Recognition of a Kitasatospora DUF5988 protein by a nanobody

A phenylalanine on a loop was the landmark of the site on this target, a DUF5988 family protein from Kitasatospora. The binder was a nanobody (VHH) of 124 residues. Every structure and outcome described here came from computation, and no affinity was measured.

Target sequence: MALDTEPNTILEGGPANGLPEHERVRFLDAEQHVLKLPRGNRYEHFRRSHRTVRHEASESRVFEWTGSTRPAE

Starting nanobody: QVQLQESGGGLVQAGGSLRLSCTVSGRTSSPVFAGWFRQAAGKGREFVAAMYGRSGRTYHTDSVKGRFTISKDSAKNTMYLQMNSLKPEDTAVYYCAHRDAGGTGSLWEVMANWGQGTQVTVSS

Here is the predicted structure of the unmutated complex.
């Protein structure tokens, strides 16, 4: 079974550049194209890009930062 | 329920070595993804190293790369963290953790089971 046994996603750009590895490297569903990451009183938004990178000899999809929002009023 | 038991912590002088062990017991005998985290007094818990038992792949945070090595003994259901060239900055409670299959999120968020922790104190 193709259990997702290794991290498959790396966040890049914006505030992700300051995140520790255990926050940037993630397990996401294969069909997921966006990620909304809560951080303080904001959400940081990431979108799946066309790039993959090698991380520890395995390929990961790159999700790129697209902006911040505040929680809806 | 899966249970994790750390051992091997203690007091050691800077430059010394320790080997931590994490034994996994319970209904699931083969962790999908497991790792070590640490928490220094007054700080948040940080990622140290992780491995997948099937592939043998490992990840190490930059501050320990070249000094710490994660490994396992599948016959004993035990994961190890070999810590060499220890520095006072490595002083922390070290936790092992184990991911359930199917979880999504960061390396931290996917860890479903945690040990109680073992203290490592590095004196100068």
């Amino acid at each position: 079974m193709a259990l997702d046994t290794e991290p498959n996603t790396i966040l890049e750009g914006g505030p992700a550049n300051g995140l520790p590895e255990h926050e940037r490297v993630r397990f996401l569903d294969a069909e997921q194209h966006v990620l909304k990451l809560p951080r303080g009183n904001r959400y940081e938004h990431f979108r799946r890009s066309h790039r993959t990178v090698r991380h520890e000899a395995s390929e990961s999809r790159v999700f790129e930062w697209t902006g911040s929002t505040r929680p809806a009023e | 329920q899966v249970q994790l038991q750390e051992s091997g912590g203690g007091l050691v002088q800077a430059g010394g070595s320790l080997r931590l062990s994490c034994t996994v017991s319970g209904r699931t005998s083969s962790p999908v993804f497991a790792g070590w985290f640490r928490q220094a007094a007054g700080k948040g818990r940080e990622f140290v190293a992780a491995m997948y038992g099937r592939s043998g792949r490992t990840y190490h945070t930059d501050s320990v790369k070249g000094r710490f090595t994660i490994s396992k003994d599948s016959a004993k259901n035990t994961m190890y963290l070999q810590m060499n060239s220890l520095k006072p900055e490595d002083t922390a409670v070290y936790y092992c953790a184990h991911r359930d299959a199917g979880g999504t999120g960061s390396l931290w968020e996917v860890m479903a089971n945690w040990g109680q922790g073992t203290q490592v104190t590095v004196s100068s």

Numbering ran sequentially along each chain, without an antibody scheme. In the starting model, that phenylalanine, target F27, lay against nanobody F33 of CDR1 and R99, T104, L107 and V110 of CDR3, and made a backbone hydrogen bond with nanobody G105. Framework F47 rested on target H22, CDR2 reached target E6 and H55, and E109 of CDR3 formed a salt bridge with target R26. Each candidate was made from the best design so far, the incumbent, and compared with it.

(1) V110→A in CDR3 left predicted affinity about the same, and the starting design remained the incumbent. Alanine still touched target F27, although nanobody T104 lost contact with target L28 and nanobody L107 with target P7. The extra bulk of valine appeared dispensable in this setting.

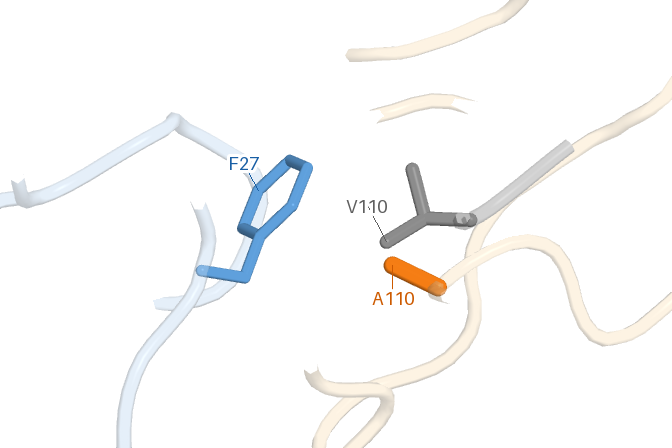
V110→A beside target F27, with the old side chain gray, the new one orange and the target blue. Here and below, any dashes link polar atoms that lie close in one sampled model; some don't hold up in repeat predictions, and the text doesn't count them.

(2) With F33→A in CDR1 and D100→G and G103→A in CDR3, the modelled interface improved, and this candidate became the incumbent. The much smaller A33 still met target F27, while position 100 made no steady contact and position 103 only grazed that ring. Nanobody Y52 and S55 gained hydrogen bonds to target E21 and E56, respectively, and Y59 reached target H22, while L107 lost target P7 and V25. CDR2 may have seated better, but no single substitution could be credited.

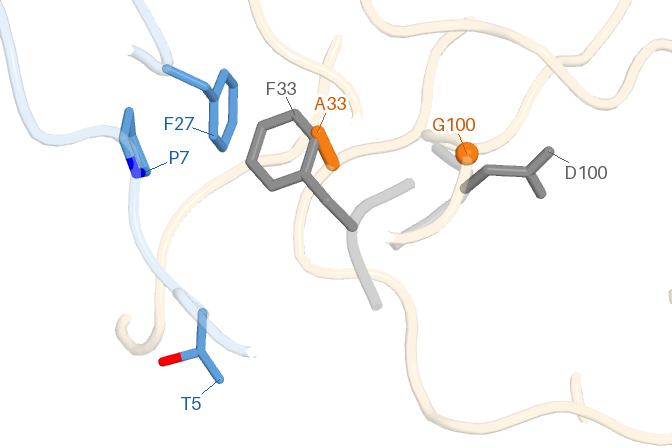
F33→A and D100→G, with target T5, P7 and F27.

(3) T104→Q in CDR3 made no appreciable difference to predicted affinity and was not kept. Threonine had lain against target F27 and L28, whereas the longer glutamine lay against L28 and D29. Nanobody R99 also lost its hydrogen bond to the backbone of target D4, so gains and losses may have balanced.

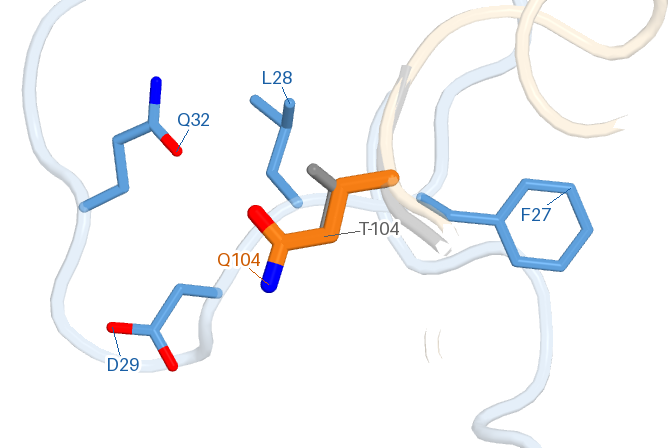
T104→Q, with target F27, L28, D29 and Q32.

(4) G53→D in CDR2, together with R99→G and L107→I in CDR3, lowered predicted affinity. The candidate could not be placed reliably on the target. In the incumbent, G53 had brushed target E6 and P7, R99 had bonded to target D4 and touched F27, and L107 had spanned target H22 and F27. Crowding at the glycine and loss of packing around the ring were both plausible causes.

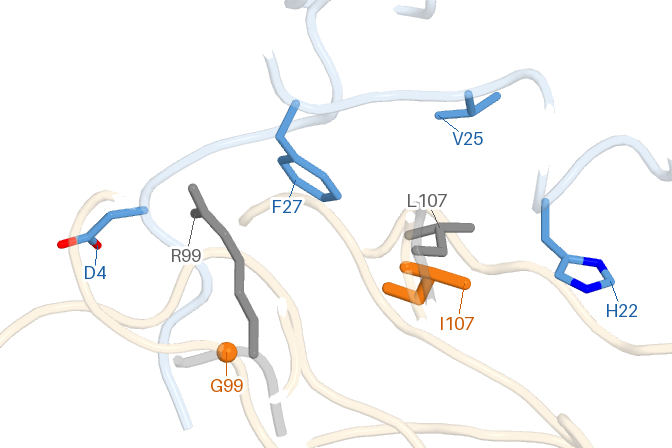
L107→I and R99→G, with target D4, H22, V25 and F27.

(5) When G53→N and R57→Q in CDR2 were combined with S106→D in CDR3, predicted affinity decreased sharply, and no dependable binding mode emerged. R57 had formed a salt bridge with target E21 and had both hydrogen-bonded to and leaned on target H55. Removing its positive charge and adding a negative one probably suited this acidic surface poorly, though the new side chain at position 53 could also have contributed.

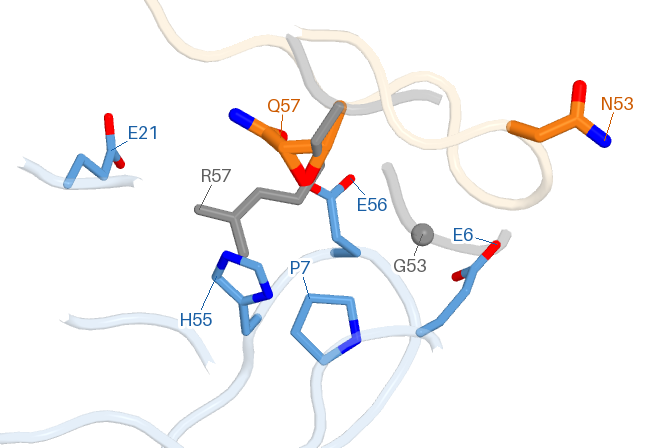
R57→Q and G53→N, with target E6, P7, E21, H55 and E56.

(6) After R54→G in CDR2, predicted affinity was essentially unchanged, and the incumbent stood. The hydrogen bond from position 54 to target E6 used the nanobody backbone and survived removal of the side chain. Nanobody S55 exchanged its bond to target E56 for bonds to E6, while V32 lost target T5 and Y52 lost target E21.

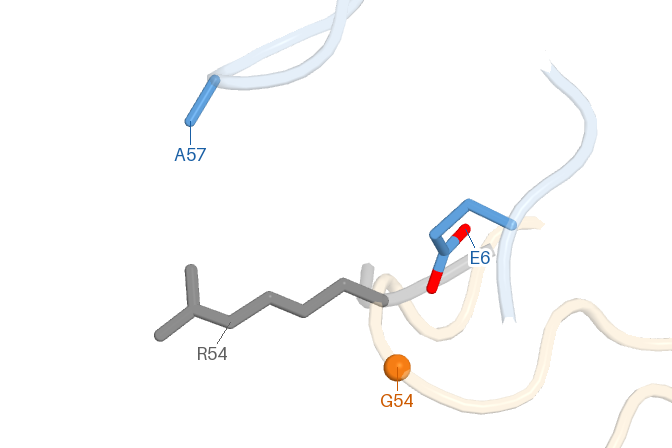
R54→G, with target E6 and A57.

(7) The candidate carrying G53→F and R57→I in CDR2 and L107→D in CDR3 had far lower predicted affinity. Its position on the target was uncertain, so only the old contacts offered clues. It put a ring where glycine had approached target E6 and P7, removed the charge paired with target E21, and replaced the leucine against target H22 and F27 with a carboxylate. Any of these could have been costly.

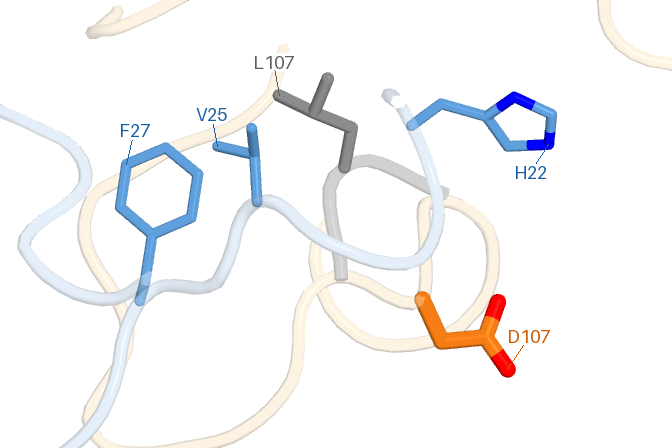
L107→D laid onto the earlier design's pose, with target H22, V25 and F27.

(8) G53→Q alone decreased predicted affinity and left no reliable model of the complex. This CDR2 glycine had only skimmed target E6 and P7, so its value probably lay in its small size or in the backbone shapes it allowed. That reading also fitted the candidates carrying aspartate, asparagine or phenylalanine there.

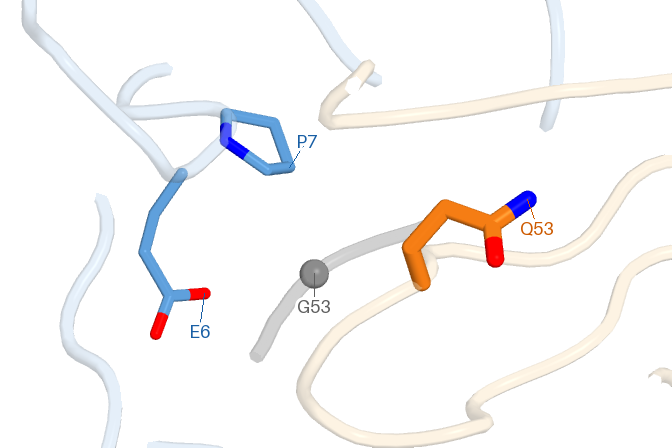
G53→Q laid onto the earlier design's pose, with target E6 and P7.

(9) V32→N in CDR1 with R54→N in CDR2 held predicted affinity level, and neither was carried forward. N32 kept the contact with target T5 but gave up F27, and N54 preserved the backbone bond to target E6, as glycine had. Nanobody Y59 moved from target H22 to V25, and the hydrogen bonds from Y52 and S55 to target E21 and E56 disappeared at no evident net cost.

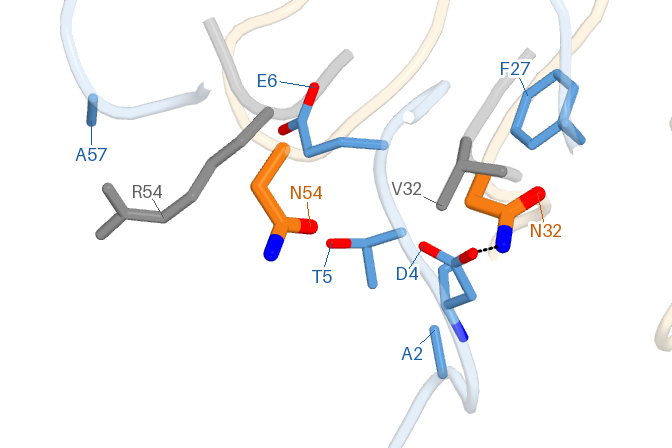
V32→N and R54→N, with target residues including T5, E6 and F27.

(10) With R99→Y and S106→G in CDR3, the modelled interface deteriorated. Tyrosine still lay against target F27 but lacked the arginine's hydrogen bond to the backbone of target D4, while position 106 remained a marginal contact. The nanobody shifted, bringing Y59 onto target P7 and breaking CDR2 hydrogen bonds to target E6, E21 and E56. Either the lost arginine bond or a more flexible loop could have allowed the movement.

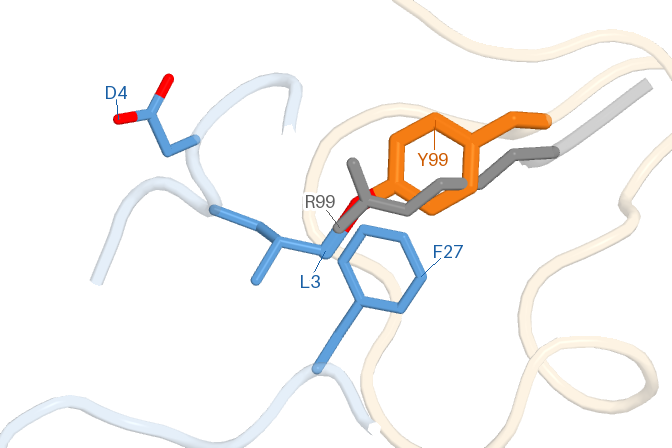
R99→Y, with target L3, D4 and F27.

(11) G105→E in CDR3 caused a large decrease in predicted affinity. Glycine had made a backbone-to-backbone hydrogen bond with target F27, and with glutamate no convincing arrangement of the complex was found. So close an approach of the main chains probably left little room for a side chain, particularly a charged one.

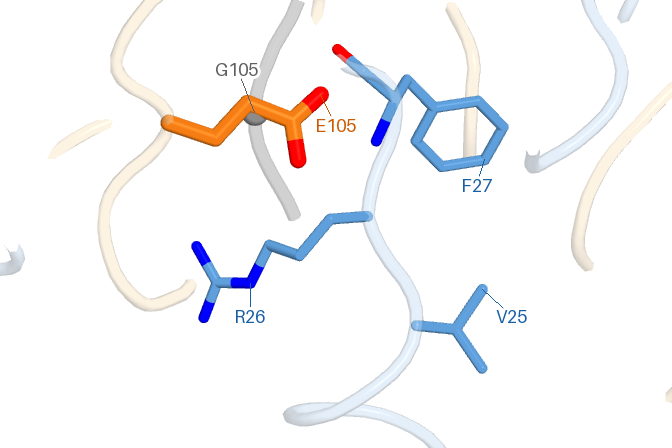
G105→E, with target V25, R26 and F27.

(12) L107→T in CDR3 gave lower predicted affinity. Threonine kept the backbone hydrogen bond with target H22 but lost the leucine's packing against target H22 and F27. The nanobody shifted, and a new contact between its R57 and target E56 did not compensate. The short, polar side chain apparently could not fill the space between the rings.

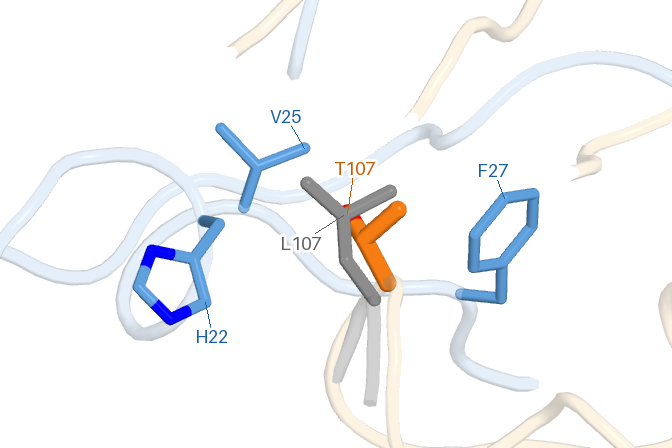
L107→T, with target H22, V25 and F27.

(13) Pairing P31→S in CDR1 with T104→Q in CDR3 increased predicted affinity, and both passed into the new incumbent. Q104 again traded target F27 for D29 while keeping L28, and this time it also hydrogen-bonded to the D29 backbone. Position 31 had no steady contact before or after. Since T104→Q alone had been neutral, replacing the proline seemed to matter, by itself or in concert with the glutamine, perhaps by relaxing CDR1.

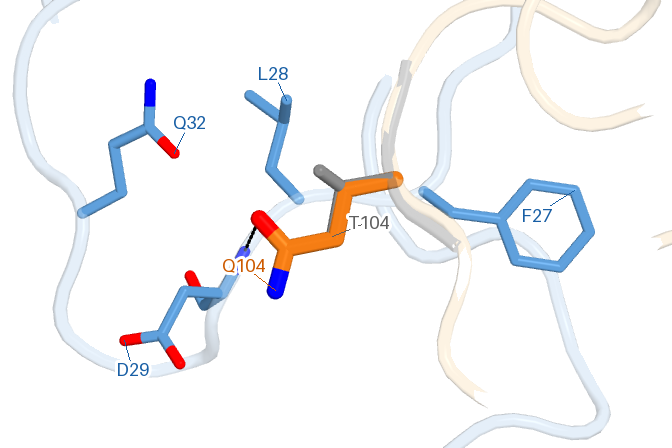
T104→Q, with target F27, L28, D29 and Q32.

(14) Y52→G in CDR2 improved the modelled interface and was carried forward. Tyrosine had covered target P7 and V25 and hydrogen-bonded to E21, whereas glycine only brushed target T5, E6 and P7. Its neighbours rearranged: Y59 settled on target P7, S55 exchanged target E56 for backbone and side-chain bonds to E6, and R54 gave up packing and a salt bridge with target E6. Removing the ring may have let the loop fit more closely, outweighing the lost contacts.

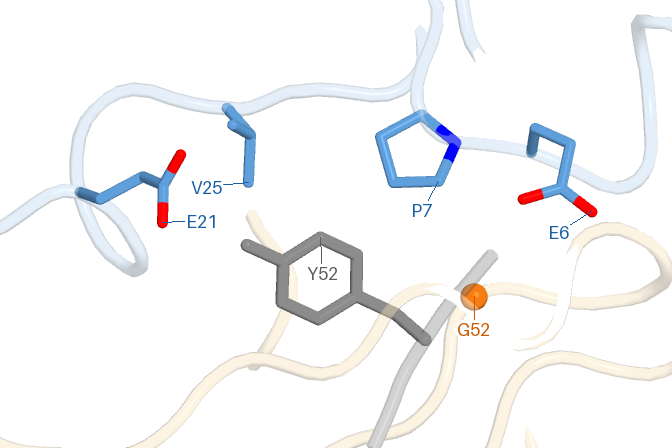
Y52→G, with target E6, P7, E21 and V25.

(15) For S106→T with V110→A, both in CDR3, predicted affinity was lower. The contacts did not explain this, as A110 still met target F27 and T106 only grazed target V25, R26 and F27. The earlier neutrality of V110→A cast suspicion on the branched threonine, although that result came from a different incumbent.

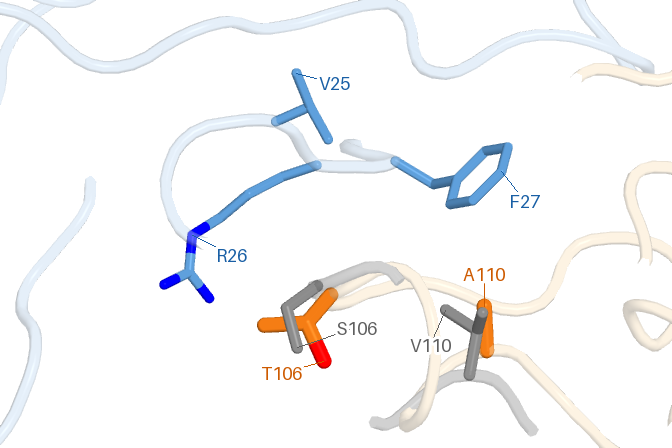
S106→T and V110→A, with target V25, R26 and F27.

(16) Y59→H in CDR2 and S106→P in CDR3 made the modelled interface deteriorate markedly. Tyrosine had stretched across target P7, E21 and V25, of which histidine retained only V25. P106 pressed against target R26, but nanobody E109 lost its salt bridge to that residue and A33 lost target F27. The smaller ring, a loop constrained by proline, or both could have been responsible.

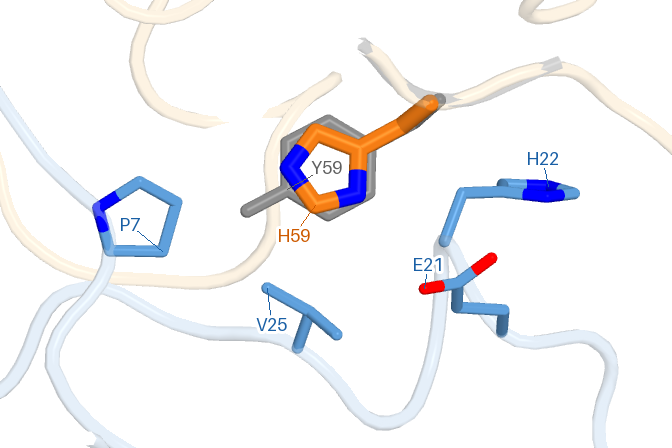
Y59→H, with target P7, E21, H22 and V25.

(17) V32→Y in CDR1 left predicted affinity much as it was, and the incumbent was retained. Neither valine nor tyrosine made a steady target contact in this background, which probably explained why the larger side chain was tolerated.

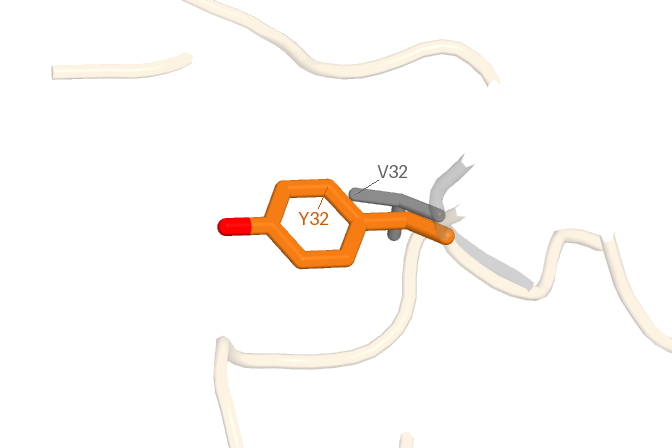
V32→Y, with no target residue near enough to be drawn.

The best design overall was candidate 14, which carried P31→S, F33→A, Y52→G, D100→G, G103→A and T104→Q. Its predicted affinity was far higher than that of the starting nanobody, and its interface was modelled with moderate confidence.

Final nanobody: QVQLQESGGGLVQAGGSLRLSCTVSGRTSSSVAAGWFRQAAGKGREFVAAMGGRSGRTYHTDSVKGRFTISKDSAKNTMYLQMNSLKPEDTAVYYCAHRGAGAQGSLWEVMANWGQGTQVTVSS

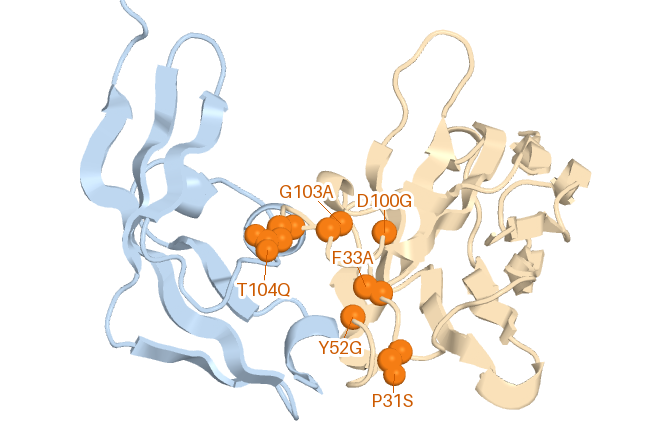
The whole final complex, with the target pale blue, the nanobody pale orange and the side chains that differ from the start as orange spheres.

The predictions favored a binder that surrounded target F27 and brought its own backbone close to the target's loops. Nanobody A33, R99, L107 and V110 enclosed the ring, and G105 bonded to its backbone. Single substitutions gave the clearest support to glycine at 105, to a sizeable hydrophobic side chain such as leucine at 107, and to glycine at 53, which in the final model made a backbone hydrogen bond with target T5. At position 52, glycine was preferred to tyrosine.

Around this core, the favored design matched nanobody R57 with target E21, E109 with target R26 and R99 with the backbone of target D4. It also laid F47 on target H22, Y59 across target P7, E21 and V25, S31 on target T5, and Q104 along target L28 and D29, although these preferences rested on modelled contacts or combined substitutions. Nanobody positions 32 and 54 tolerated the replacements tried. The predictions argued against adding a side chain at 53 or 105 and against a short polar residue at 107. Less directly, they discouraged removing the arginines at 57 and 99, shrinking Y59, or replacing the serine at 106.